# Fitting a nanobody to a calcineurin-like phosphoesterase

A site built from β-strands, a helix and loops poses a mixed chemical problem. Its exposed backbone needs precisely placed hydrogen-bond partners, while its nonpolar side chains need covering without being crowded. Here the site belongs to a calcineurin-like phosphoesterase domain-containing protein from Actinomycetes, and the binder is a nanobody.

Target sequence: MLDGPTRLVPVLGNHDVVRGEQDAQTAWLDRALAVPDPPGAWTIVAMHHPAFSAGAHGTDADVLDLRARWAPIFARHRVPLVLAGQVHDHQRSRPQDGVTYVVSGAAAKLRPTESQPFTAVSTSTRHFLDLAVHPDRLELRAVDQDGRLVDTVTRTRPR

Starting nanobody: EVQLQASGGGLVQAGGSLRLSCAASRSIDSFAIWGWYRQAPGKQRELVASIFGENITIYPDSVKGRFAISRDNAENTVYLQMNSLKPEDTAVYYCNTLSSMGGQFWGQGTQVTVSS

This is the structural model for those sequences.
Amino acid sequence: MLDGPTRLVPVLGNHDVVRGEQDAQTAWLDRALAVPDPPGAWTIVAMHHPAFSAGAHGTDADVLDLRARWAPIFARHRVPLVLAGQVHDHQRSRPQDGVTYVVSGAAAKLRPTESQPFTAVSTSTRHFLDLAVHPDRLELRAVDQDGRLVDTVTRTRPR
Amino acid sequence: EVQLQASGGGLVQAGGSLRLSCAASRSIDSFAIWGWYRQAPGKQRELVASIFGENITIYPDSVKGRFAISRDNAENTVYLQMNSLKPEDTAVYYCNTLSSMGGQFWGQGTQVTVSS
């Protein structure tokens, strides 16, 4: 039986951090991600607020500042997947320097969703997000209340 | 300091089911990540289920489709429903929470034994 470990890295979003603390949090994140994954491990980042969102707040100055600070760090460390759970829809980015960003929140209240050039999928429906971790791939599925597949993406390890 | 209390382990025959519970001693941030891990003798501790927020779940291949994690925010409790149990699921099961910037709190383990 293959037991590939998964490393979850929870991070704070800009909304919860003053400017001086943003530098310390960024330094911590860079150090935490610099630890090499053992063979078979997956590093998955979980964020409070999304770095890439097509919704009304996706162009707020603090979101754009967070993106500029942290997206290069995720890319440099080859993080395959960054999840954010705050927003009330499902969105998936096109790969941003090899990183896939997914927003998926508890959808008690739906909002209209929009699209940006980085948006691969954007849908306003009640759903849950299910991530299956395999030794050779990550399989992400968004599933609505009727059991229908709303979105799916697979990340494989680079050769 | 948060204390986590895991319970619900026991002896079950293969193909059976168990439900584990993990109760926190006080309210946990709704954005904290809850996880269930297991460790069999001579093996590394491995993730078996995790939940982030209310609707994002993470499972390794070995338990996908058989185990389900859920949370009850009003009770500060997460559950692991384990179905179609196999002898290789025999282990000590632990719960934890992950907070921002790497903070972790672990519960005491609960033994699950699956007989053939």
């Amino acid at each position: 039986m293959l037991d590939g470990p998964t490393r979850l890295v929870p991070v704070l979003g800009n909304h919860d951090v003053v400017r001086g603390e943003q530098d310390a949090q960024t330094a911590w994140l860079d150090r935490a991600l610099a630890v090499p994954d053992p063979p078979g491990a997956w590093t998955i980042v979980a964020m409070h607020h999304p770095a890439f969102s097509a919704g009304a707040h996706g162009t707020d100055a603090d979101v754009l500042d967070l993106r500029a600070r942290w997206a290069p760090i995720f890319a440099r460390h080859r993080v395959p997947l960054v999840l954010a759970g705050q927003v009330h829809d499902h969105q998936r980015s096109r790969p941003q320097d090899g990183v896939t960003y997914v927003v998926s929140g508890a959808a008690a209240k739906l909002r209209p969703t929009e699209s940006q050039p980085f948006t691969a999928v954007s849908t306003s429906t009640r759903h849950f997000l299910d991530l299956a971790v395999h030794p050779d791939r990550l399989e992400l599925r968004a599933v609505d209340q009727d059991g229908r597949l709303v979105d799916t993406v697979t990340r494989t390890r680079p050769r | 300091e948060v204390q986590l209390q895991a319970s619900g382990g026991g002896l079950v025959q293969a193909g059976g089911s168990l439900r584990l519970s993990c109760a926190a001693s006080r309210s946990i941030d709704s954005f904290a990540i809850w996880g269930w891990y297991r460790q069999a003798p001579g093996k590394q501790r491995e993730l078996v289920a995790s939940i982030f927020g209310e609707n994002i779940t993470i499972y390794p291949d070995s338990v996908k489709g058989r185990f389900a994690i859920s949370r009850d925010n009003a009770e500060n409790t997460v559950y692991l429903q384990m179905n179609s149990l196999k002898p290789e699921d025999t282990a000590v099961y632990y719960c934890n929470t992950l907070s921002s910037m790497g903070g972790q709190f672990w519960g005491q383990g609960t033994q699950v034994t699956v007989s053939s």

Every structure and outcome below reflects a computational prediction of the interface, and none is a laboratory measurement. Residues are numbered sequentially along each chain, without an antibody numbering scheme.

At the start, the binder's CDR2 and the framework after it pair with the target strand from Leu129 to Val133. CDR1 lies near target Pro10 and His48, and CDR3 reaches the target helix bearing Gln25 and Trp28. Each variant adds one mutation to the working design, the best sequence so far, and is compared with it.

## Gly53Phe

What happens when a CDR2 glycine acquires an aromatic ring?

Gly53Phe ranks higher and joins the working design. Glycine has no consistent contact with the target, whereas phenylalanine rests against target His48 and Gly85. The ring probably covers loop surface that glycine, lacking a side chain, leaves open.

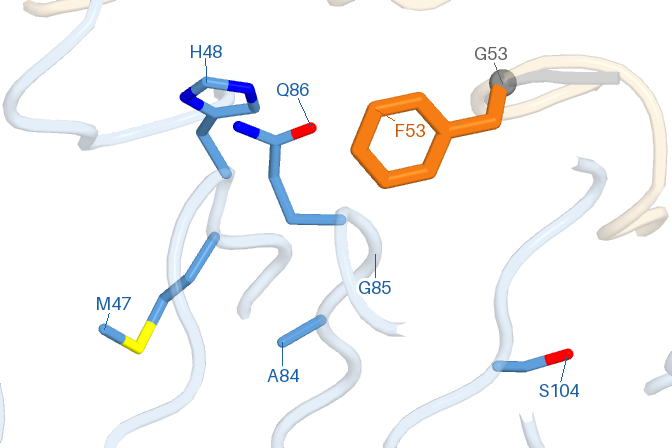
Gly53Phe, with the old residue in gray, the new one in orange and target residues including His48, Ala84 and Gly85 in blue. Only one of the repeated predictions is pictured each time, with dashes for its possible hydrogen bonds; only those that persist from model to model count as bonds in the text.

## Gly102Asp

How does aspartate fare in place of a CDR3 glycine?

Gly102Asp is predicted to diminish binding and is dropped. Glycine grazes target Trp28, but aspartate finds no steady partner. Binder Met101 also loses target Gln25 and Trp28, although binder Leu98 gains target Pro10. The cost may lie in reshaping the loop and displacing a neighbor.

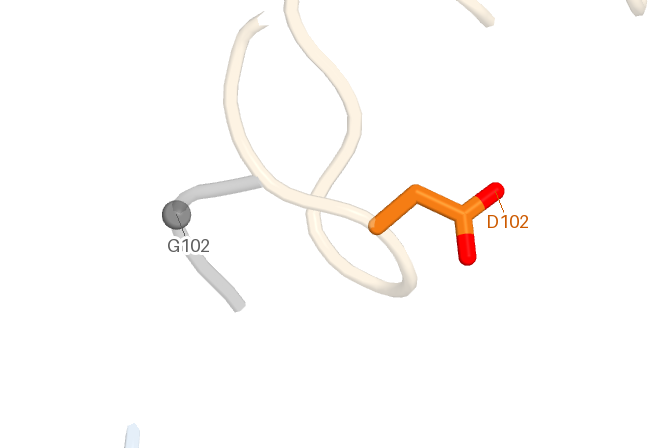
Gly102Asp, with the old binder overlaid on the new pose and no target residue near enough to draw.

## Met101Leu

Can leucine stand in for the CDR3 methionine?

Met101Leu ranks lower, so methionine stays. Its contacts with target Gln25 and Trp28 vanish, and leucine makes no lasting ones of its own. Binder Ser100 loses target Leu12, while binder Leu98 gains target Pro10. Both side chains are nonpolar, which suggests that the helix calls for methionine's longer, unbranched shape.

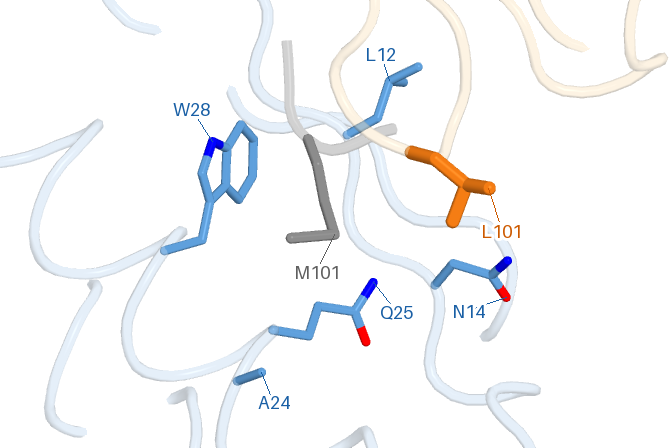
Met101Leu beside target Leu12, Ala24, Gln25 and Trp28.

## Gly102Leu

What does a nonpolar side chain do at binder position 102?

Gly102Leu ranks lower and is set aside. As with aspartate, the faint contact with target Trp28 goes, binder Met101 leaves target Gln25 and Trp28, and binder Leu98 picks up target Pro10. When charged and oily residues cause the same changes, the likely explanation is that the loop needs glycine's small size or backbone freedom.

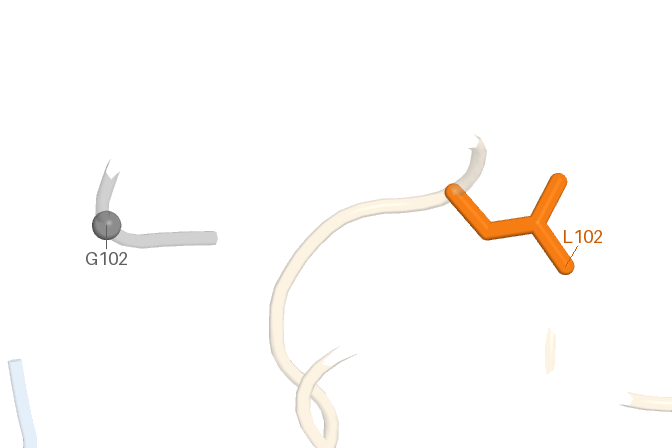
Gly102Leu, with the old binder superimposed on the new pose and no target residue within drawing range.

## Ser99Pro

How does CDR3 respond to a proline?

Predicted binding diminishes with Ser99Pro, and the mutation is not kept. Either residue only brushes target Pro10, which binder Leu98 now contacts too. These contacts do not explain the decline, though proline's constrained backbone may suit the loop poorly.

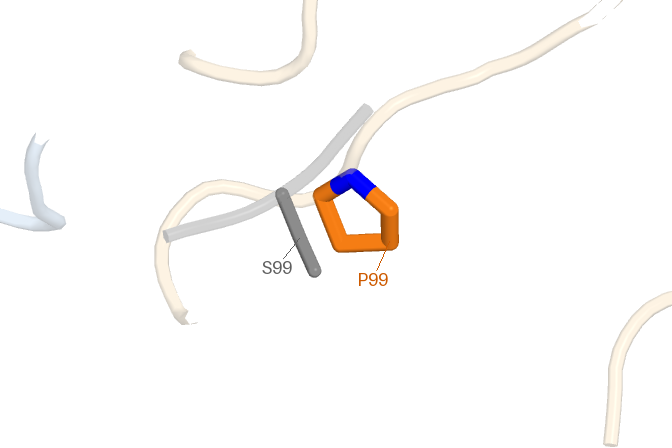
Ser99Pro, with no target residue close enough to appear.

## Met101Gly

What follows from removing the side chain at binder position 101?

Met101Gly ranks below the working design, which keeps its methionine. Packing against target Gln25 and Trp28 gives way to a glancing contact with target Leu12. Since neither glycine nor leucine holds on to the helix, methionine's reach appears to matter.

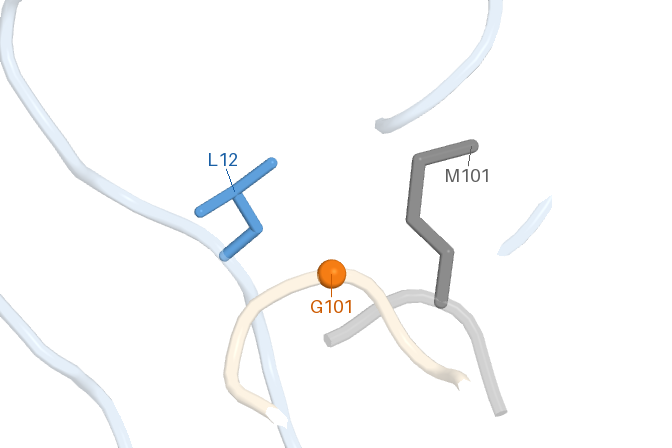
Met101Gly near target Leu12, with the old binder laid over the new pose.

## Ser99Trp

How does tryptophan compare with serine at binder position 99?

Ser99Trp is predicted to boost binding and is carried forward. Despite its size, tryptophan only skims target Pro10, as serine does. The new contacts arise in CDR1, where binder Phe31 settles against target Pro10, Val11 and Leu12. The benefit therefore seems indirect, perhaps because the bulky ring helps position CDR1 in a way that proline does not.

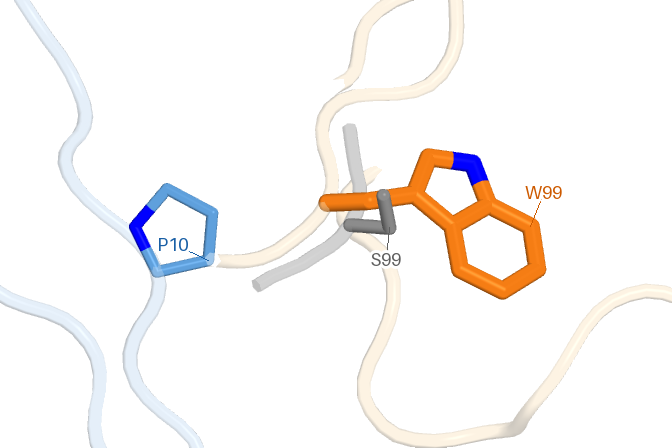
Ser99Trp next to target Pro10.

## Phe52Pro

What is the effect of exchanging a CDR2 phenylalanine for proline?

Phe52Pro ranks higher, joining Gly53Phe and Ser99Trp in the working design. Phenylalanine lies against target Ala46 and Ala84, while proline hardly reaches Ala46. However, binder Phe53 takes over both alanines and adds target Leu83, giving up target His48. Binder Asn55 also loses target Phe128, and binder Thr57 loses a hydrogen bond to the backbone of target Leu129.

Proline plausibly frees this nonpolar patch for the neighboring ring. If so, its benefit may depend on having Phe53 already in place.

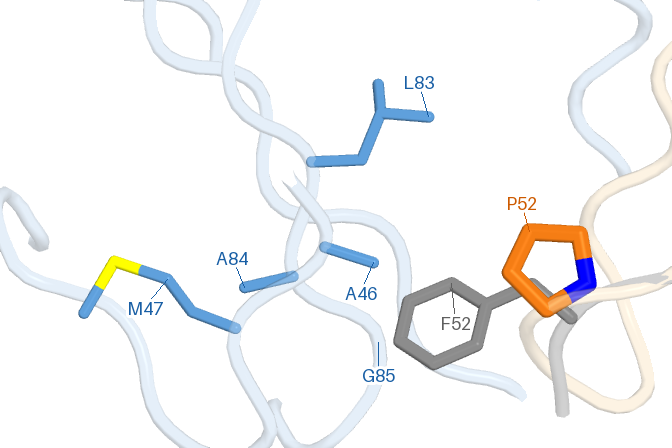
Phe52Pro with target Ala46, Leu83 and Ala84 nearby.

## Tyr59Leu

What changes when leucine replaces the tyrosine on the CDR2 strand?

Tyr59Leu ranks about the same and is not adopted. Both residues form backbone hydrogen bonds with target Leu131 and Val133, and binder Asn55 regains target Phe128. Strand pairing uses main-chain atoms, which probably explains why the ring is dispensable.

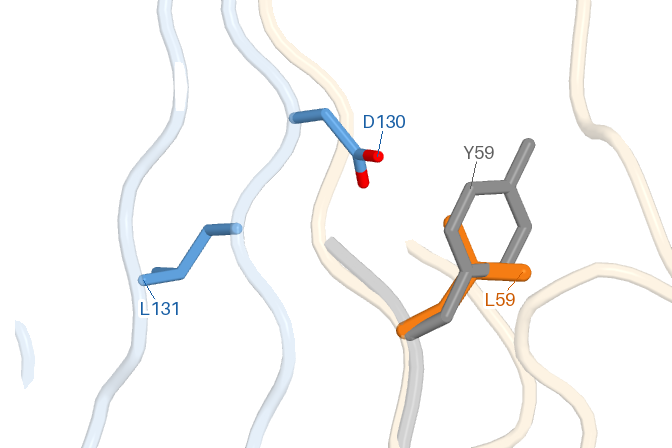
Tyr59Leu alongside target Asp130 and Leu131.

## Ser50Ile

How does isoleucine perform in place of the CDR2 serine?

Ser50Ile ranks far lower and is discarded. Isoleucine turns serine's faint contact with target Leu8 into firm packing, and binder Met101 gains a backbone hydrogen bond to target Trp28. Yet binder Asn55 loses its hydrogen bond to the backbone of target Ser104 and its packing against target Gly105. The branched side chain may shift CDR2, gaining a local contact at the expense of the wider fit.

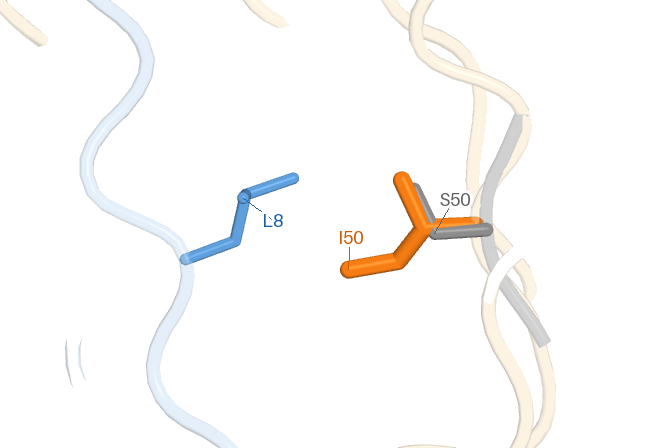
Ser50Ile beside target Leu8.

## Ile58Met

What does a longer, more flexible side chain do on the CDR2 strand?

Ile58Met is expected to diminish binding, so isoleucine remains. Methionine keeps the contacts with target Leu8 and Leu131 and extends to target Ile44. Meanwhile, binder Asn55 loses its hydrogen bond to the backbone of target Gly105, and binder Ile56 leaves target Ser104. Added packing again seems to unsettle the CDR2 tip.

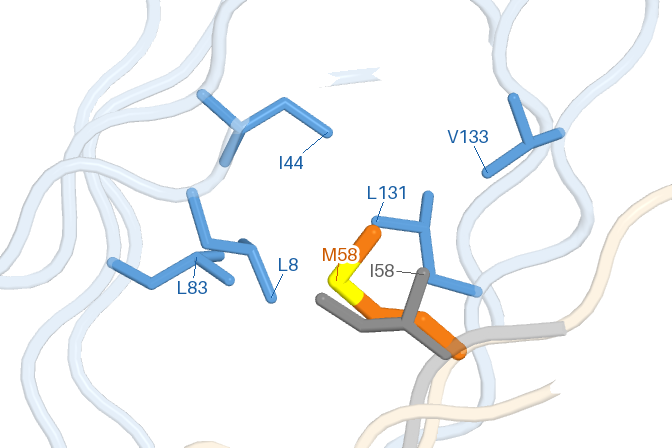
Ile58Met among target Leu8, Ile44 and Leu131.

## Ser50Trp

What happens with tryptophan at binder position 50?

Ser50Trp ranks lower, and serine is retained. Where serine just grazes target Leu8, the ring spreads over target Thr6, Arg7 and Leu8. Binder Asn55 gains target Phe128, but binder Phe53 loses target Leu83, and binder Ser100 loses its hydrogen bond to target Gln25. Both replacements at this position appear to disturb contacts elsewhere, although size alone cannot explain why isoleucine fares worse.

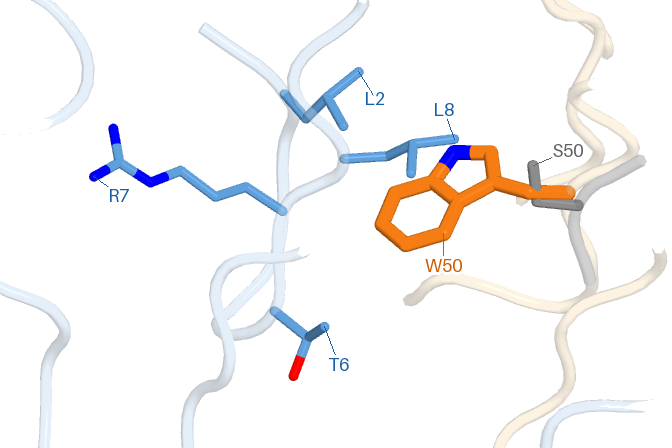
Ser50Trp with target Leu2, Thr6, Arg7 and Leu8.

## Asn55Tyr

How does tyrosine compare with asparagine at the CDR2 tip?

Asn55Tyr diminishes predicted binding and is left out. Asparagine hydrogen-bonds to the backbone of target Ser104 and Gly105 and nestles against Gly105 and Ala106. Tyrosine gives up those bonds and leans on target Ala106 and Phe128. Backbone pairing with target Leu129 survives, and binder Thr57 gains a hydrogen bond to that residue's backbone. The compact amide probably matches the loop's exposed peptide groups better than a long ring can.

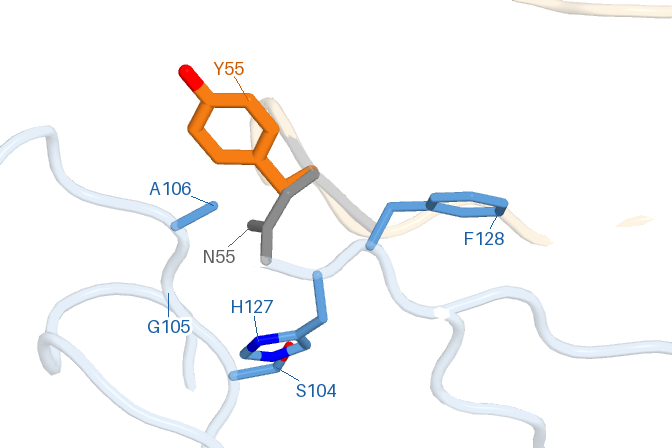
Asn55Tyr near target Ser104, Gly105, Ala106 and Phe128.

## Tyr59His

What does a smaller, polar ring do at binder position 59?

Tyr59His leaves the ranking essentially level, so tyrosine stays. Backbone pairing with target Leu131 and Val133 persists, as it does with leucine. Target Asp130 loses its hydrogen bond with binder Thr57 and its salt bridge with binder Lys64, suggesting that these polar contacts are not decisive here.

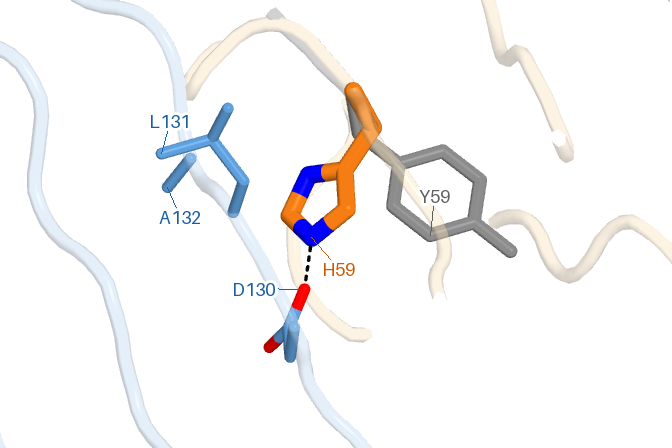
Tyr59His alongside target Asp130, Leu131 and Ala132.

## Ser100Trp

How does CDR3 take a tryptophan at position 100?

Predicted binding is about unchanged with Ser100Trp, which is not carried forward. Serine contacts target Leu12 and hydrogen-bonds to target Gln25. Tryptophan loses that bond but covers target Leu12, Val17, Glu21 and Gln25. The broader packing may simply offset the lost polar interaction.

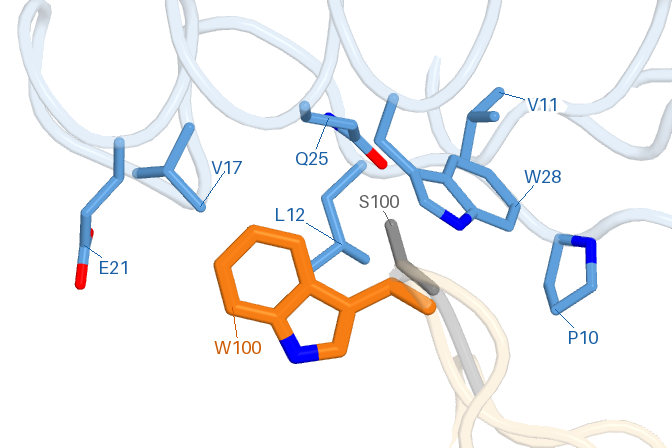
Ser100Trp amid target residues including Leu12, Val17, Glu21 and Gln25.

## Leu98Phe

What comes of making the CDR3 leucine aromatic?

Leu98Phe ranks lower, leaving leucine in place. The ring keeps target Pro10 but trades target Leu8 for Trp28. In CDR1, binder Phe31 loses target Leu12, binder Ile33 loses target Leu8, and binder Asp29 approaches the like-charged target Asp16. Binder Phe53 also exchanges target Leu83 for His48. The ring seems to disrupt the fit along the nonpolar strand, and charge repulsion may add to the cost.

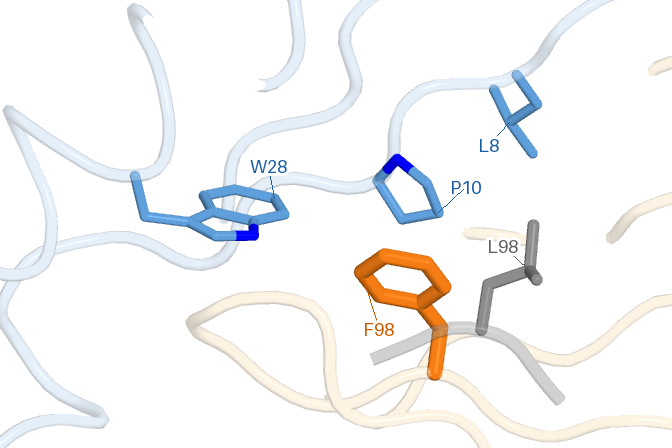
Leu98Phe with target Leu8, Pro10 and Trp28.

## Ile56Val

What happens when a CDR2 isoleucine is shortened by one carbon?

Ile56Val ranks on a par with the working design and is not taken up. Valine still meets target Leu129 but no longer reaches target Ser104, whose backbone also loses its hydrogen bond with binder Asn55. The remaining contacts apparently suffice.

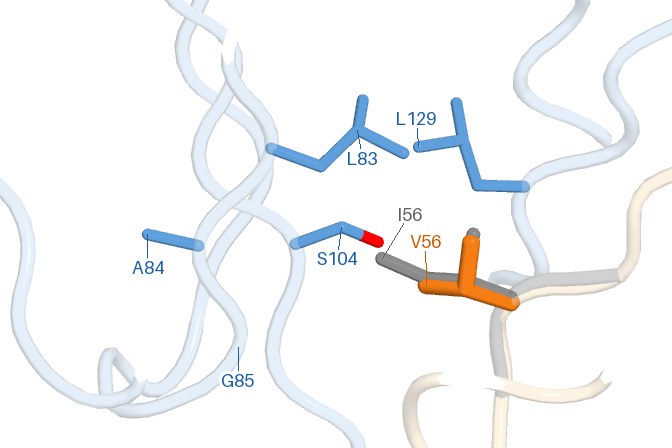
Ile56Val near target Leu83, Ser104 and Leu129.

## The resulting design

The best design combines Gly53Phe, Ser99Trp and Phe52Pro. It ranks far higher than the starting nanobody, and its interface is predicted with confidence.

Its sequence: EVQLQASGGGLVQAGGSLRLSCAASRSIDSFAIWGWYRQAPGKQRELVASIPFENITIYPDSVKGRFAISRDNAENTVYLQMNSLKPEDTAVYYCNTLWSMGGQFWGQGTQVTVSS

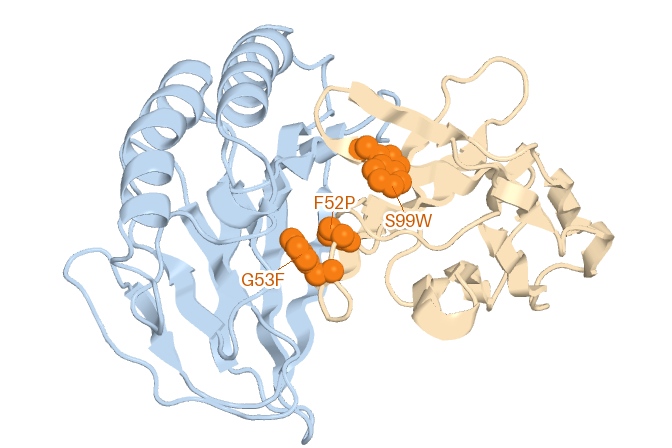
The whole complex, with the target in pale blue, the binder in pale orange and the side chains from Phe52Pro, Gly53Phe and Ser99Trp as orange spheres.

## What this target wants from a binder

The predictions favor backbone pairing between binder residues 55, 57, 59 and 61 and the target strand from Leu129 to Val133. Along this stretch of the binder, position 55 suits a small amide that can hydrogen-bond to the target loop around Gly105, and position 58 prefers isoleucine to methionine. Position 56 accepts isoleucine or valine, and position 59 accepts tyrosine, leucine or histidine.

They also favor nonpolar side chains of particular shapes. Binder Phe53, with Pro52 beside it, covers target Ala46, Leu83 and Ala84. Binder Phe31, Ile33 and Leu98 cover the target stretch from Leu8 to Leu12, apparently helped by binder Trp99. The target helix is best met by binder Met101 followed by Gly102, with either serine or tryptophan at position 100.

The binder changes to avoid are bulky residues at 50, tyrosine at 55, phenylalanine at 98, proline at 99, shorter residues at 101 and added side chains at 102. In these predictions, extra packing at one position often fails to pay when it loosens the fit elsewhere.